The target is an HTH luxR-type domain-containing protein from the Terrabacteria group.

Target sequence, possibly one domain of the protein: MWRLSMKHLTKRELEVCKYLTQGLDNSEIAARLFISRHTVKIYVSSIIEALGAKNRTEAAYILAKRNIM

Starting nanobody, numbered sequentially along the chain: EVKLVESGGGLVQPGGSLRLSCAASGSISSLLVMGWYRQTPGKQRDLVADITRGGSTDYGDSVKGRFTISRDNTKNTVYLQMNSLKPEDTAVYYCYGIDKYKESYWGQGTQVTVSS

The predicted pose of the binder on its target:
């Protein structure tokens, strides 16, 4: 199974998840992590897909419900 | 299977210029994003610049206005023009790319040294 489990997220991916639940946009996340907005967009897309979420909003809800910060 | 090959690094005096290039080769149809990160000893890799297939660019705050990234999609090649170089730009510069399957590729790195 290639889908990302919350327990197998890298440190960088966990930080993106945290900021996603805080409502930061991609530019804000990129500045916090010293990566490009393009890379953040790709990470967010990967997280949405791994969670089986329909969109960013649902992904943020799932992450907050699981208390993954 | 996919290789990123950097060129253009070296030693330069403060205020000088260098041009880096990075070509993608192997069995890759296209990369969504190509660019550079840099790393000094003991620190994490920080964004220098990247560019999408559509030409949208992003730059690290410390290089904005001094560095210009460009891309030739037909050659899967990205270029970084580095002007007004400072000693704090000294680092290993890594080419990187992300493909349509969200897999990341890194070059071997090229040393850029700006003498104080």
């Amino acid at each position: 199974m290639w889908r990302l489990s919350m327990k197998h997220l890298t440190k960088r991916e966990l930080e993106v998840c945290k900021y996603l639940t805080q409502g930061l946009d991609n530019s804000e996340i990129a500045a916090r992590l010293f990566i490009s907005r393009h890379t953040v967009k790709i990470y967010v897309s990967s997280i949405i897909e791994a969670l089986g979420a329909k969109n960013r909003t649902e992904a943020a809800y799932i992450l907050a419900k699981r208390n993954i910060m | 299977e996919v290789k990123l090959v950097e060129s253009g690094g070296g030693l330069v005096q403060p205020g000088g210029s260098l041009r880096l290039s990075c070509a993608a080769s192997g069995s890759i149809s296209s990369l969504l994003v190509m660019g550079w990160y840099r790393q000094t000893p003991g620190k994490q890799r920080d964004l220098v610049a990247d560019i999408t297939r559509g030409g949208s660019t992003d730059y690290g705050d410390s290089v904005k206005g001094r560095f210009t990234i460009s891309r030739d999609n037909t050659k899967n090649t990205v270029y970084l023009q580095m002007n007004s170089l400072k000693p704090e730009d000294t680092a290993v510069y890594y080419c990187y790319g992300i493909d349509k399957y969200k897999e990341s590729y890194w070059g071997q790195g090229t040393q850029v040294t700006v003498s104080s």

Every structure and binding outcome described here is a computational prediction, not a measurement.

Imagine the starting binder with the CDR2 edits Asp50 to Leu, Thr57 to Ser and Asp58 to Trp. How would its affinity compare?

Prediction: Lower. In the starting design, Asp50 hydrogen-bonds to the target's Ser36 and His38, the backbone of Thr57 bonds to target Arg37, and Asp58 forms a salt bridge with that arginine. Leucine and tryptophan cannot replace these carboxylates chemically. The variant has no reliable modelled pose, and the edits cannot be judged separately.

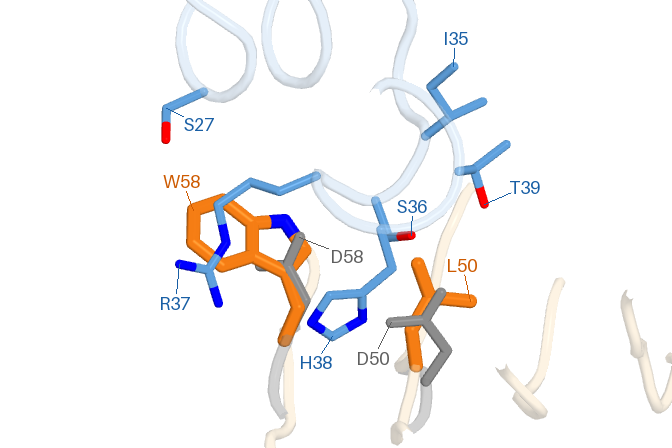
Binder Asp50 to Leu and Asp58 to Trp near target Ser36, Arg37 and His38, with old side chains gray, new ones orange and target residues blue. Only one of the repeated predictions is pictured each time, with dashes for its possible hydrogen bonds; a bond that most other predictions lack is treated as absent in the text.

True or false: editing only Asp50 to Asn in the starting design changes binding very little.

Prediction: False; binding deteriorates, and the pose becomes uncertain. Asparagine is about the size of aspartate but is neutral, with a hydrogen-bond donor replacing an acceptor oxygen. This suggests that the target's Ser36 and His38 favor the carboxylate itself.

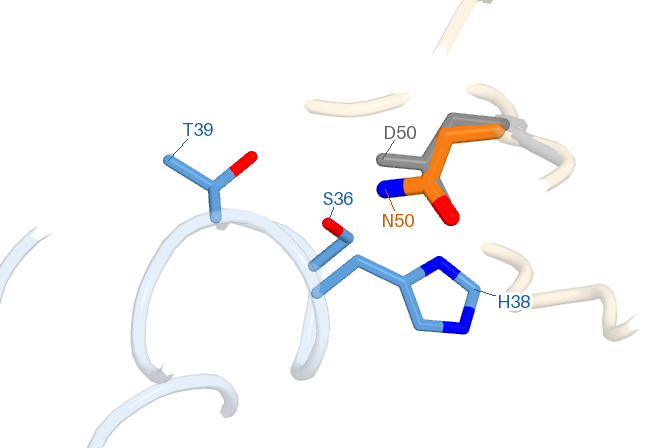
Binder Asp50 to Asn beside target Ser36, His38 and Thr39.

Evaluate Lys102 to Thr, in CDR3 of the starting design: better binder, worse binder or equivalent?

Prediction: Better binder. Lysine lies against the target's helical Ile42 and Ser46 and pairs with Glu49. The shorter threonine gives these up and rests against target Tyr43. Binder Ile98 now meets Tyr43 too, and Leu32 reaches target Ile42, while framework Leu47 loses its contacts with target Phe34 and Ile35. Closer nonpolar contact with the helix may outweigh the losses. Thr102 is carried forward.

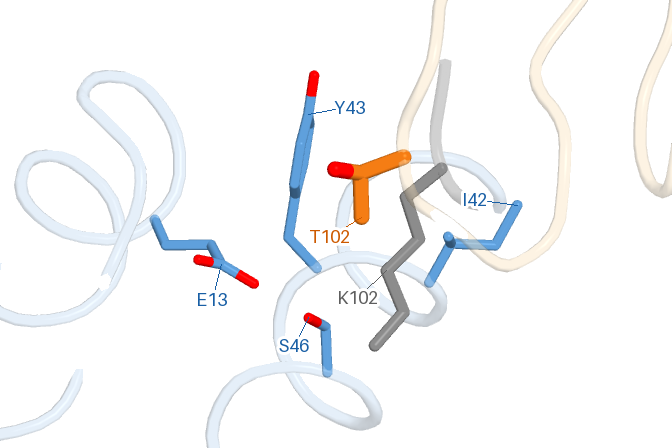
Binder Lys102 to Thr among target Glu13, Ile42, Tyr43 and Ser46.

Take the best design so far and edit Leu32 to Ile, Asp50 to Gly and Thr52 to Lys. Is this affinity-enhancing, affinity-reducing or neutral?

Prediction: Strongly affinity-reducing. Before the edits, Leu32 in CDR1 touches target Ile42, and Thr52 sits against target His38. Glycine removes the side chain that bonds to Ser36 and His38, while lysine brings positive charge nearby. Losing Asp50 is a plausible cause, but the design yields no dependable pose and no edit is isolated.

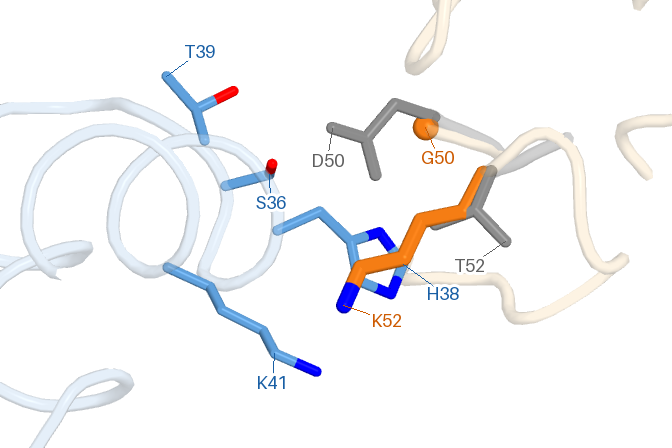
Binder Asp50 to Gly and Thr52 to Lys near target Ser36, His38 and Lys41.

Would swapping the best design so far for one with Thr52 to Gln, Thr57 to Arg and Asp58 to Ser improve our hit?

Prediction: No, a large setback. These CDR2 residues face the target's Arg37 and His38. The edits remove the acid that pairs with Arg37 and add a positive charge next door, which may make the loop a poor electrostatic match. With no trustworthy pose, that remains an inference.

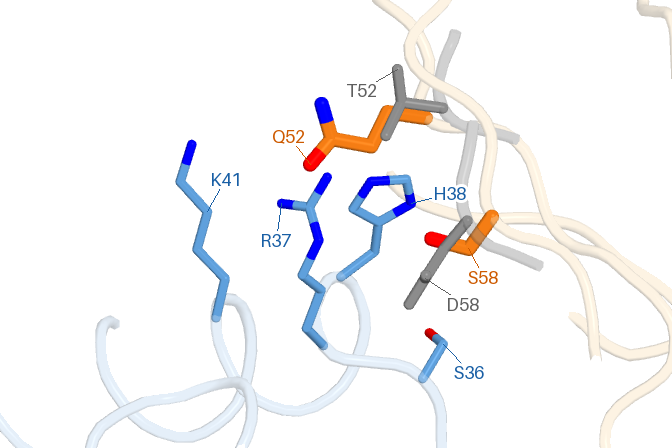
Binder Thr52 to Gln and Asp58 to Ser near target Arg37, His38 and Lys41.

Suppose a design differs from the best so far by Asp50 to Glu, Ile98 to Ser and Asp99 to Ser. How would its affinity compare?

Prediction: Much lower, and the binder cannot be placed reliably. Glutamate keeps the charge but may overreach the target's Ser36 and His38. Serine at 98 removes a hydrophobic partner for target Ile42 and Tyr43, whereas Asp99 only grazes Ile42 to begin with. The edits' individual costs are unknown.

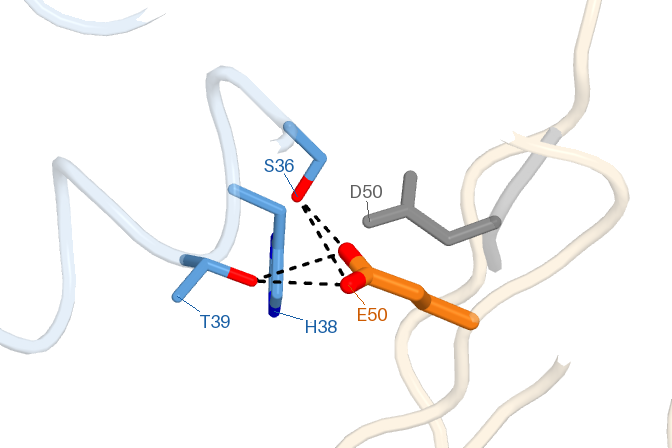
Binder Asp50 to Glu beside target Ser36, His38 and Thr39.

True or false: compared with the best design so far, Thr102 to Arg changes binding very little.

Prediction: False; binding deteriorates. Arginine trades threonine's contact with target Tyr43 for a salt bridge to Glu13, a hydrogen bond to Ser46 and contact with Ile42. Binder Leu47 regains target Phe34 and Ile35, while Val33 loses target Ile42. The new contacts look attractive and do not readily explain the decline, though leaving Tyr43 may matter. Thr102 stays.

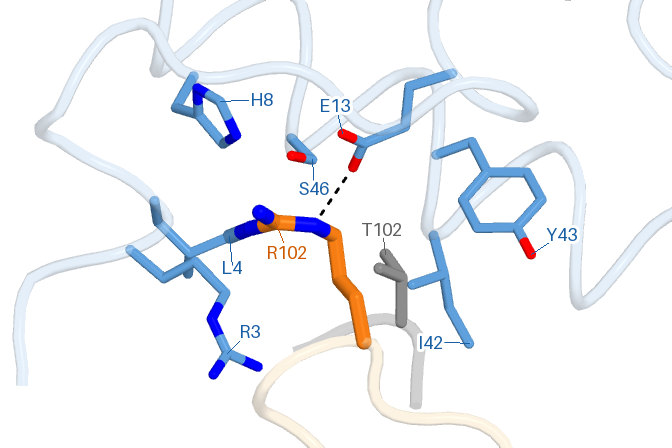
Binder Thr102 to Arg among target Glu13, Ile42, Tyr43 and Ser46.

Evaluate Ile98 to Val, Asp99 to Pro and Ser104 to Thr against the best design so far: better, worse or equivalent?

Prediction: A much worse binder, with no settled pose. Valine shortens the side chain that meets target Ile42 and Tyr43, and proline restricts the CDR3 backbone beside it. Either could disturb the loop's fit. Ser104 only brushes Tyr43, but its edit cannot be ruled out.

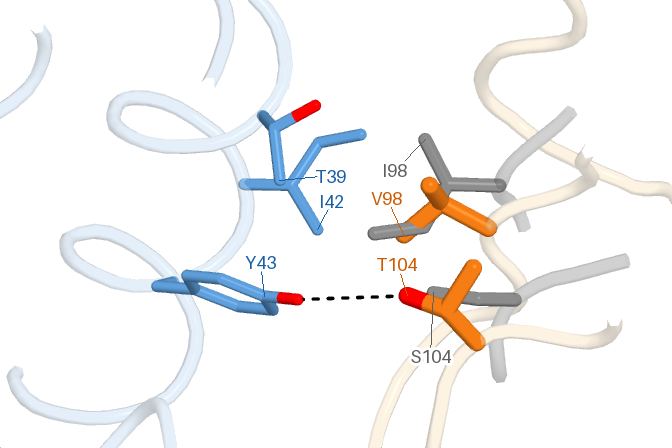
Binder Ile98 to Val and Ser104 to Thr near target Thr39, Ile42 and Tyr43.

How would you classify Ser30 to Gly in CDR1: affinity-enhancing, affinity-reducing or neutral?

Prediction: Neutral. Neither serine nor glycine makes lasting contact with the target, so removing the side chain probably costs the interface little. The best design so far keeps Ser30.

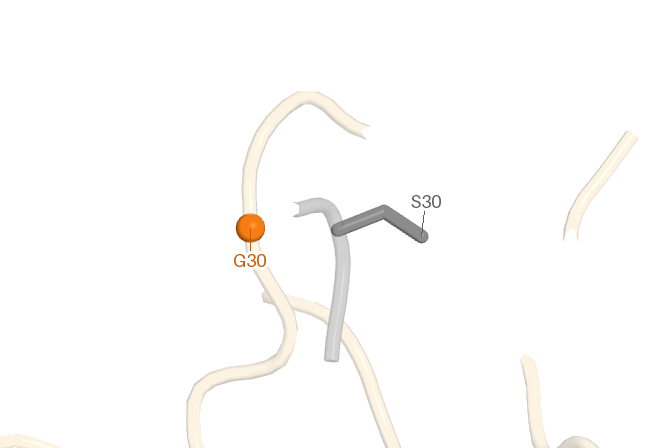
Binder Ser30 to Gly, with no target residue close enough to be drawn.

Would editing Asp50 to Glu, Asp58 to Ala and Ile98 to Leu improve on the best design so far?

Prediction: No, a large setback. The edits lengthen the acid facing target Ser36 and His38, remove the salt bridge to Arg37, and reshape the side chain against Ile42 and Tyr43. No convincing pose emerges. Asp50 is a suspect, since editing it alone is unfavorable, but this design says little about Leu98 by itself.

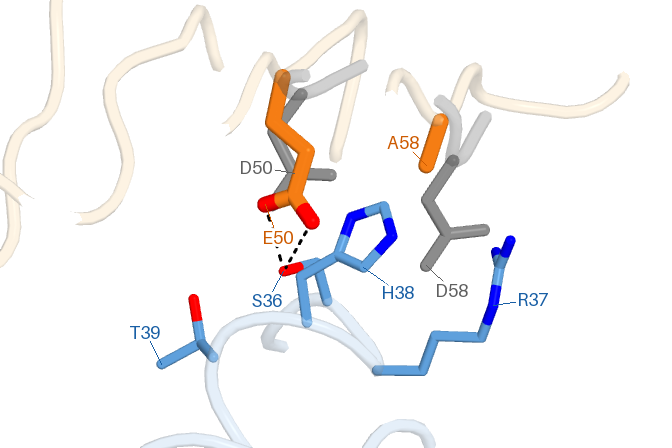
Binder Asp50 to Glu and Asp58 to Ala near target Ser36, Arg37 and His38.

Imagine a binder that differs from the best design so far only by Ser104 to Glu. How would its affinity compare?

Prediction: Higher. Serine hardly reaches target Tyr43, whereas the longer glutamate hydrogen-bonds to it. Further hydrogen bonds appear from binder Tyr96 to target Thr39 and from binder Thr102 to target Glu13. The added reach seems to help seat CDR3 more broadly. Glu104 is carried forward with Thr102.

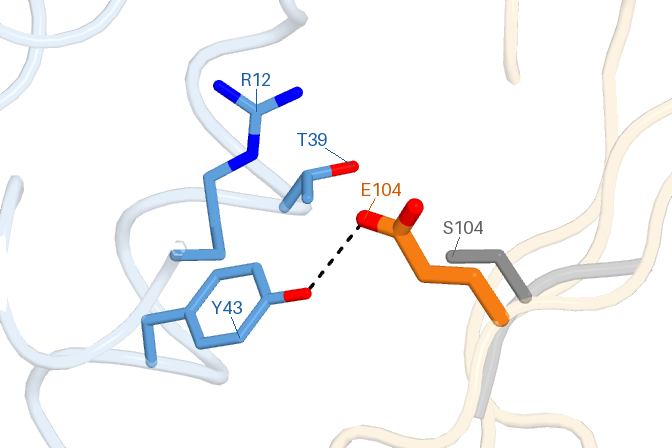
Binder Ser104 to Glu near target Arg12, Thr39 and Tyr43.

True or false: Thr57 to Ile, Thr102 to Val and Glu104 to His together change binding very little from the best design so far.

Prediction: False; binding deteriorates sharply. Valine has threonine's shape without its hydroxyl, and it loses the bond to target Glu13 and the contact with Ile42, keeping Tyr43. Binder Ile98 slips away from Tyr43. His104 still hydrogen-bonds to that tyrosine, though without a negative charge, and Ile57 gains a backbone bond to target Arg37. A looser CDR3 may explain the drop, but no single edit can be blamed.

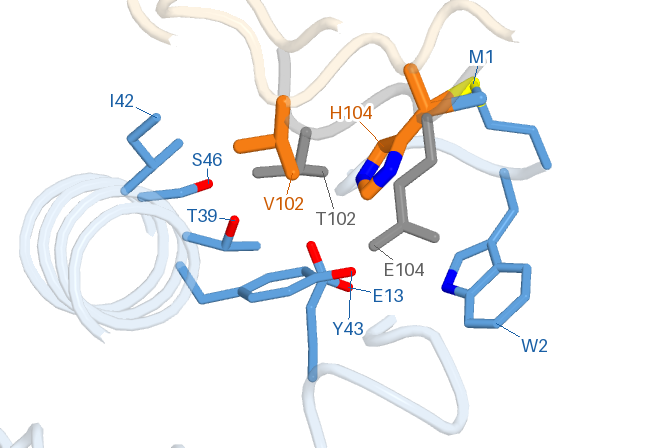
Binder Thr102 to Val and Glu104 to His near target Glu13, Ile42 and Tyr43.

Evaluate Asp58 to Leu, Ile98 to Leu and Thr102 to Lys against the best design so far: better, worse or equivalent?

Prediction: Better binder. Leu58 gives up the salt bridge and hydrogen bond to target Arg37 and instead lies against Arg37 and His38, whose chain and ring offer a surface for a nonpolar partner. Leu98 keeps target Ile42 and Tyr43 and adds Thr39. Lys102 loses threonine's bond to Glu13 but spans Ile42, Tyr43 and Ser46, with a backbone hydrogen bond to Tyr43.

Elsewhere, binder Glu104 exchanges its hydrogen bond to Tyr43 for close contact with it and a salt bridge to target Arg12, while Val33 draws back from His38 and Ile42. The gain belongs to the combination, and all three edits are carried forward. Lysine, earlier bettered by threonine, thus returns among different neighbors.

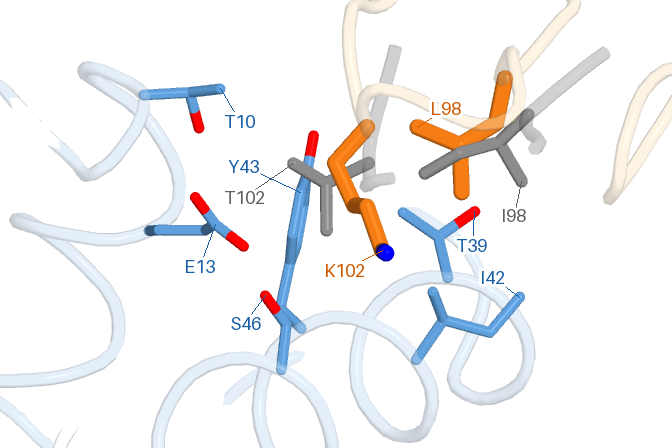
Binder Ile98 to Leu and Thr102 to Lys near target Thr39, Ile42, Tyr43 and Ser46.

Now apply Val33 to Ala, Asp50 to Asn and Tyr101 to Phe to the best design so far. Is this affinity-enhancing, affinity-reducing or neutral?

Prediction: Strongly affinity-reducing, with an unresolved pose. Val33 only skims target His38, Thr39 and Ile42, and Tyr101 is at the fringe of target Thr10. Asp50 bonds directly to Ser36 and His38, and its edit to asparagine is unfavorable alone in the starting design, making it the likeliest contributor.

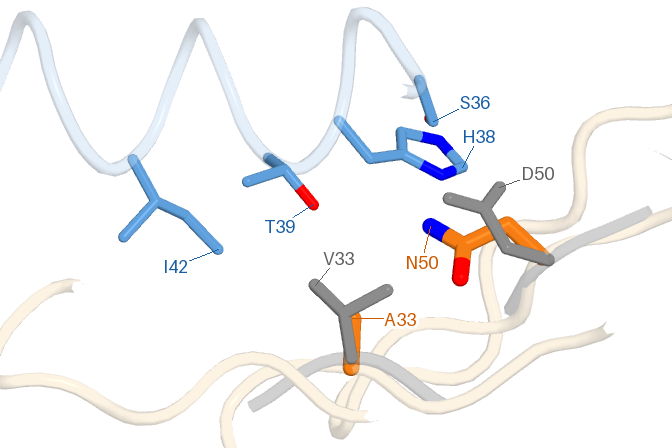
Binder Val33 to Ala and Asp50 to Asn near target Ser36, His38, Thr39 and Ile42.

Would swapping the best design so far for its Tyr96 to Trp variant improve our hit?

Prediction: No, a large setback. The tyrosine hydrogen-bonds to target Thr39. Tryptophan is also aromatic, but it is bulkier and has no hydroxyl. The variant lacks a credible pose, so a lost bond and crowding are both possible explanations.

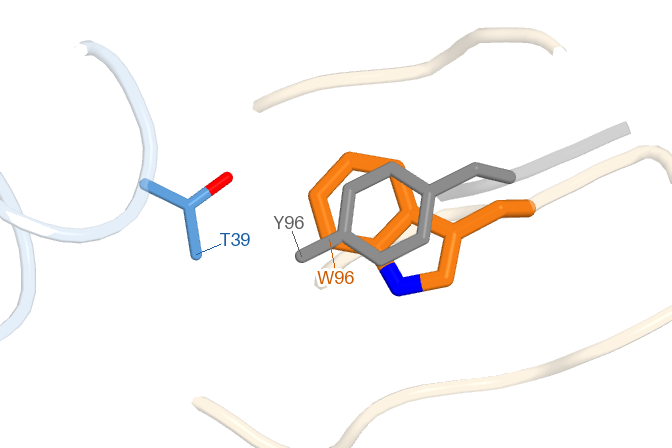
Binder Tyr96 to Trp beside target Thr39.

Picture the best design so far with only Lys102 to Ser. How would its affinity compare?

Prediction: Much lower. Serine hydrogen-bonds to target Glu13 and Ser46 and still touches Tyr43, but loses Ile42 and the backbone bond to Tyr43. Binder Val33 regains target His38, and Glu104 again bonds to Tyr43. In this setting, lysine's long chain may cover the helix in a way these bonds cannot replace. Length alone is no rule, since threonine outperforms both lysine and arginine in earlier designs.

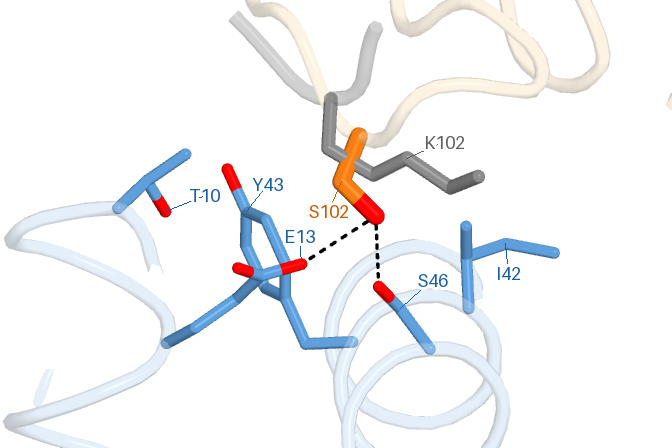
Binder Lys102 to Ser among target Glu13, Ile42, Tyr43 and Ser46.

True or false: Val33 to Glu, Leu58 to Asn and Leu98 to Ile leave the best design so far binding much as before.

Prediction: False; binding deteriorates greatly, and no pose can be trusted. Glutamate brings a charge close to target Ile42, asparagine replaces the nonpolar partner of Arg37 and His38, and isoleucine changes the branching against Thr39, Ile42 and Tyr43. Ile98 is tolerated in earlier designs, which points tentatively toward the other edits.

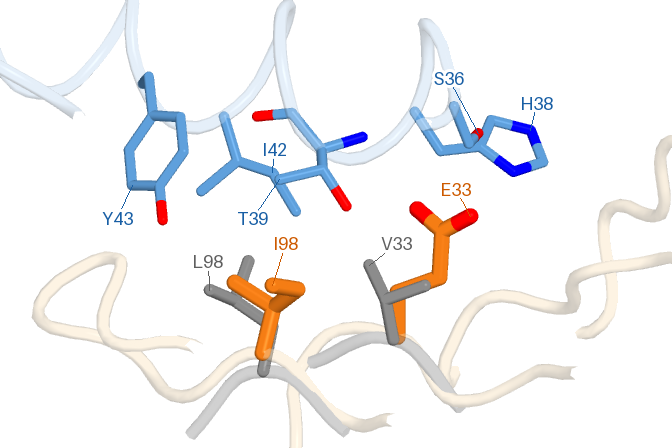
Binder Val33 to Glu and Leu98 to Ile near target His38, Thr39, Ile42 and Tyr43.

Evaluate Leu58 to Tyr against the best design so far: better, worse or equivalent?

Prediction: A much worse binder. Leucine fits against target Arg37 and His38. A tyrosine ring can stack with such residues in principle, but here the pose becomes unreliable. Since the smaller aspartate and leucine are both accommodated, the ring may be too large or rigid. Leu58 stays.

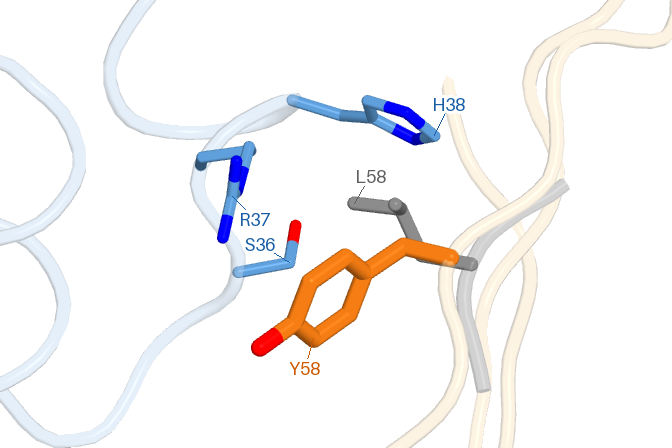
Binder Leu58 to Tyr beside target Ser36, Arg37 and His38.

The best design overall differs from the start by Asp58 to Leu, Ile98 to Leu and Ser104 to Glu, with Lys102 restored. It is predicted to bind far better than the starting design, and its modelled interface is moderately confident.

Final sequence: EVKLVESGGGLVQPGGSLRLSCAASGSISSLLVMGWYRQTPGKQRDLVADITRGGSTLYGDSVKGRFTISRDNTKNTVYLQMNSLKPEDTAVYYCYGLDKYKEEYWGQGTQVTVSS

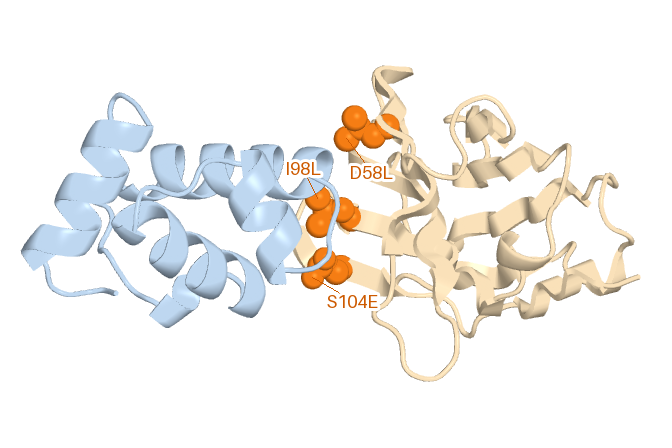
The whole final complex, with the target pale blue, the binder pale orange and side chains that differ from the start as orange spheres.

Against the target's Ser36 to His38 stretch, the predictions favor a short acid at binder position 50. Every design that replaces Asp50 fares worse, even with asparagine as the only edit. Thr52, Ser56 and a medium-sized nonpolar Leu58 surround target His38, and the starting salt bridge to Arg37 appears dispensable in the final combination. Framework Tyr37, Gln44 and Leu47, none of them edited, meet the target's Phe34 to Ser36 loop.

Along the target's helix from Thr39 to Ser46, the predictions favor Tyr96 for its hydrogen bond to Thr39 and aliphatic side chains at 32 and 98 against Ile42. Position 102 does best with a residue that contacts Tyr43, and the choice depends on its neighbors: threonine early on, lysine alongside Leu58, Leu98 and Glu104. Position 104 favors a long acid that reaches target Tyr43 and Arg12. The predictions argue against replacing Asp50, putting tyrosine at 58 or tryptophan at 96, shrinking the final Lys102 to serine, and assuming that an extra salt bridge or hydrogen bond makes a better design.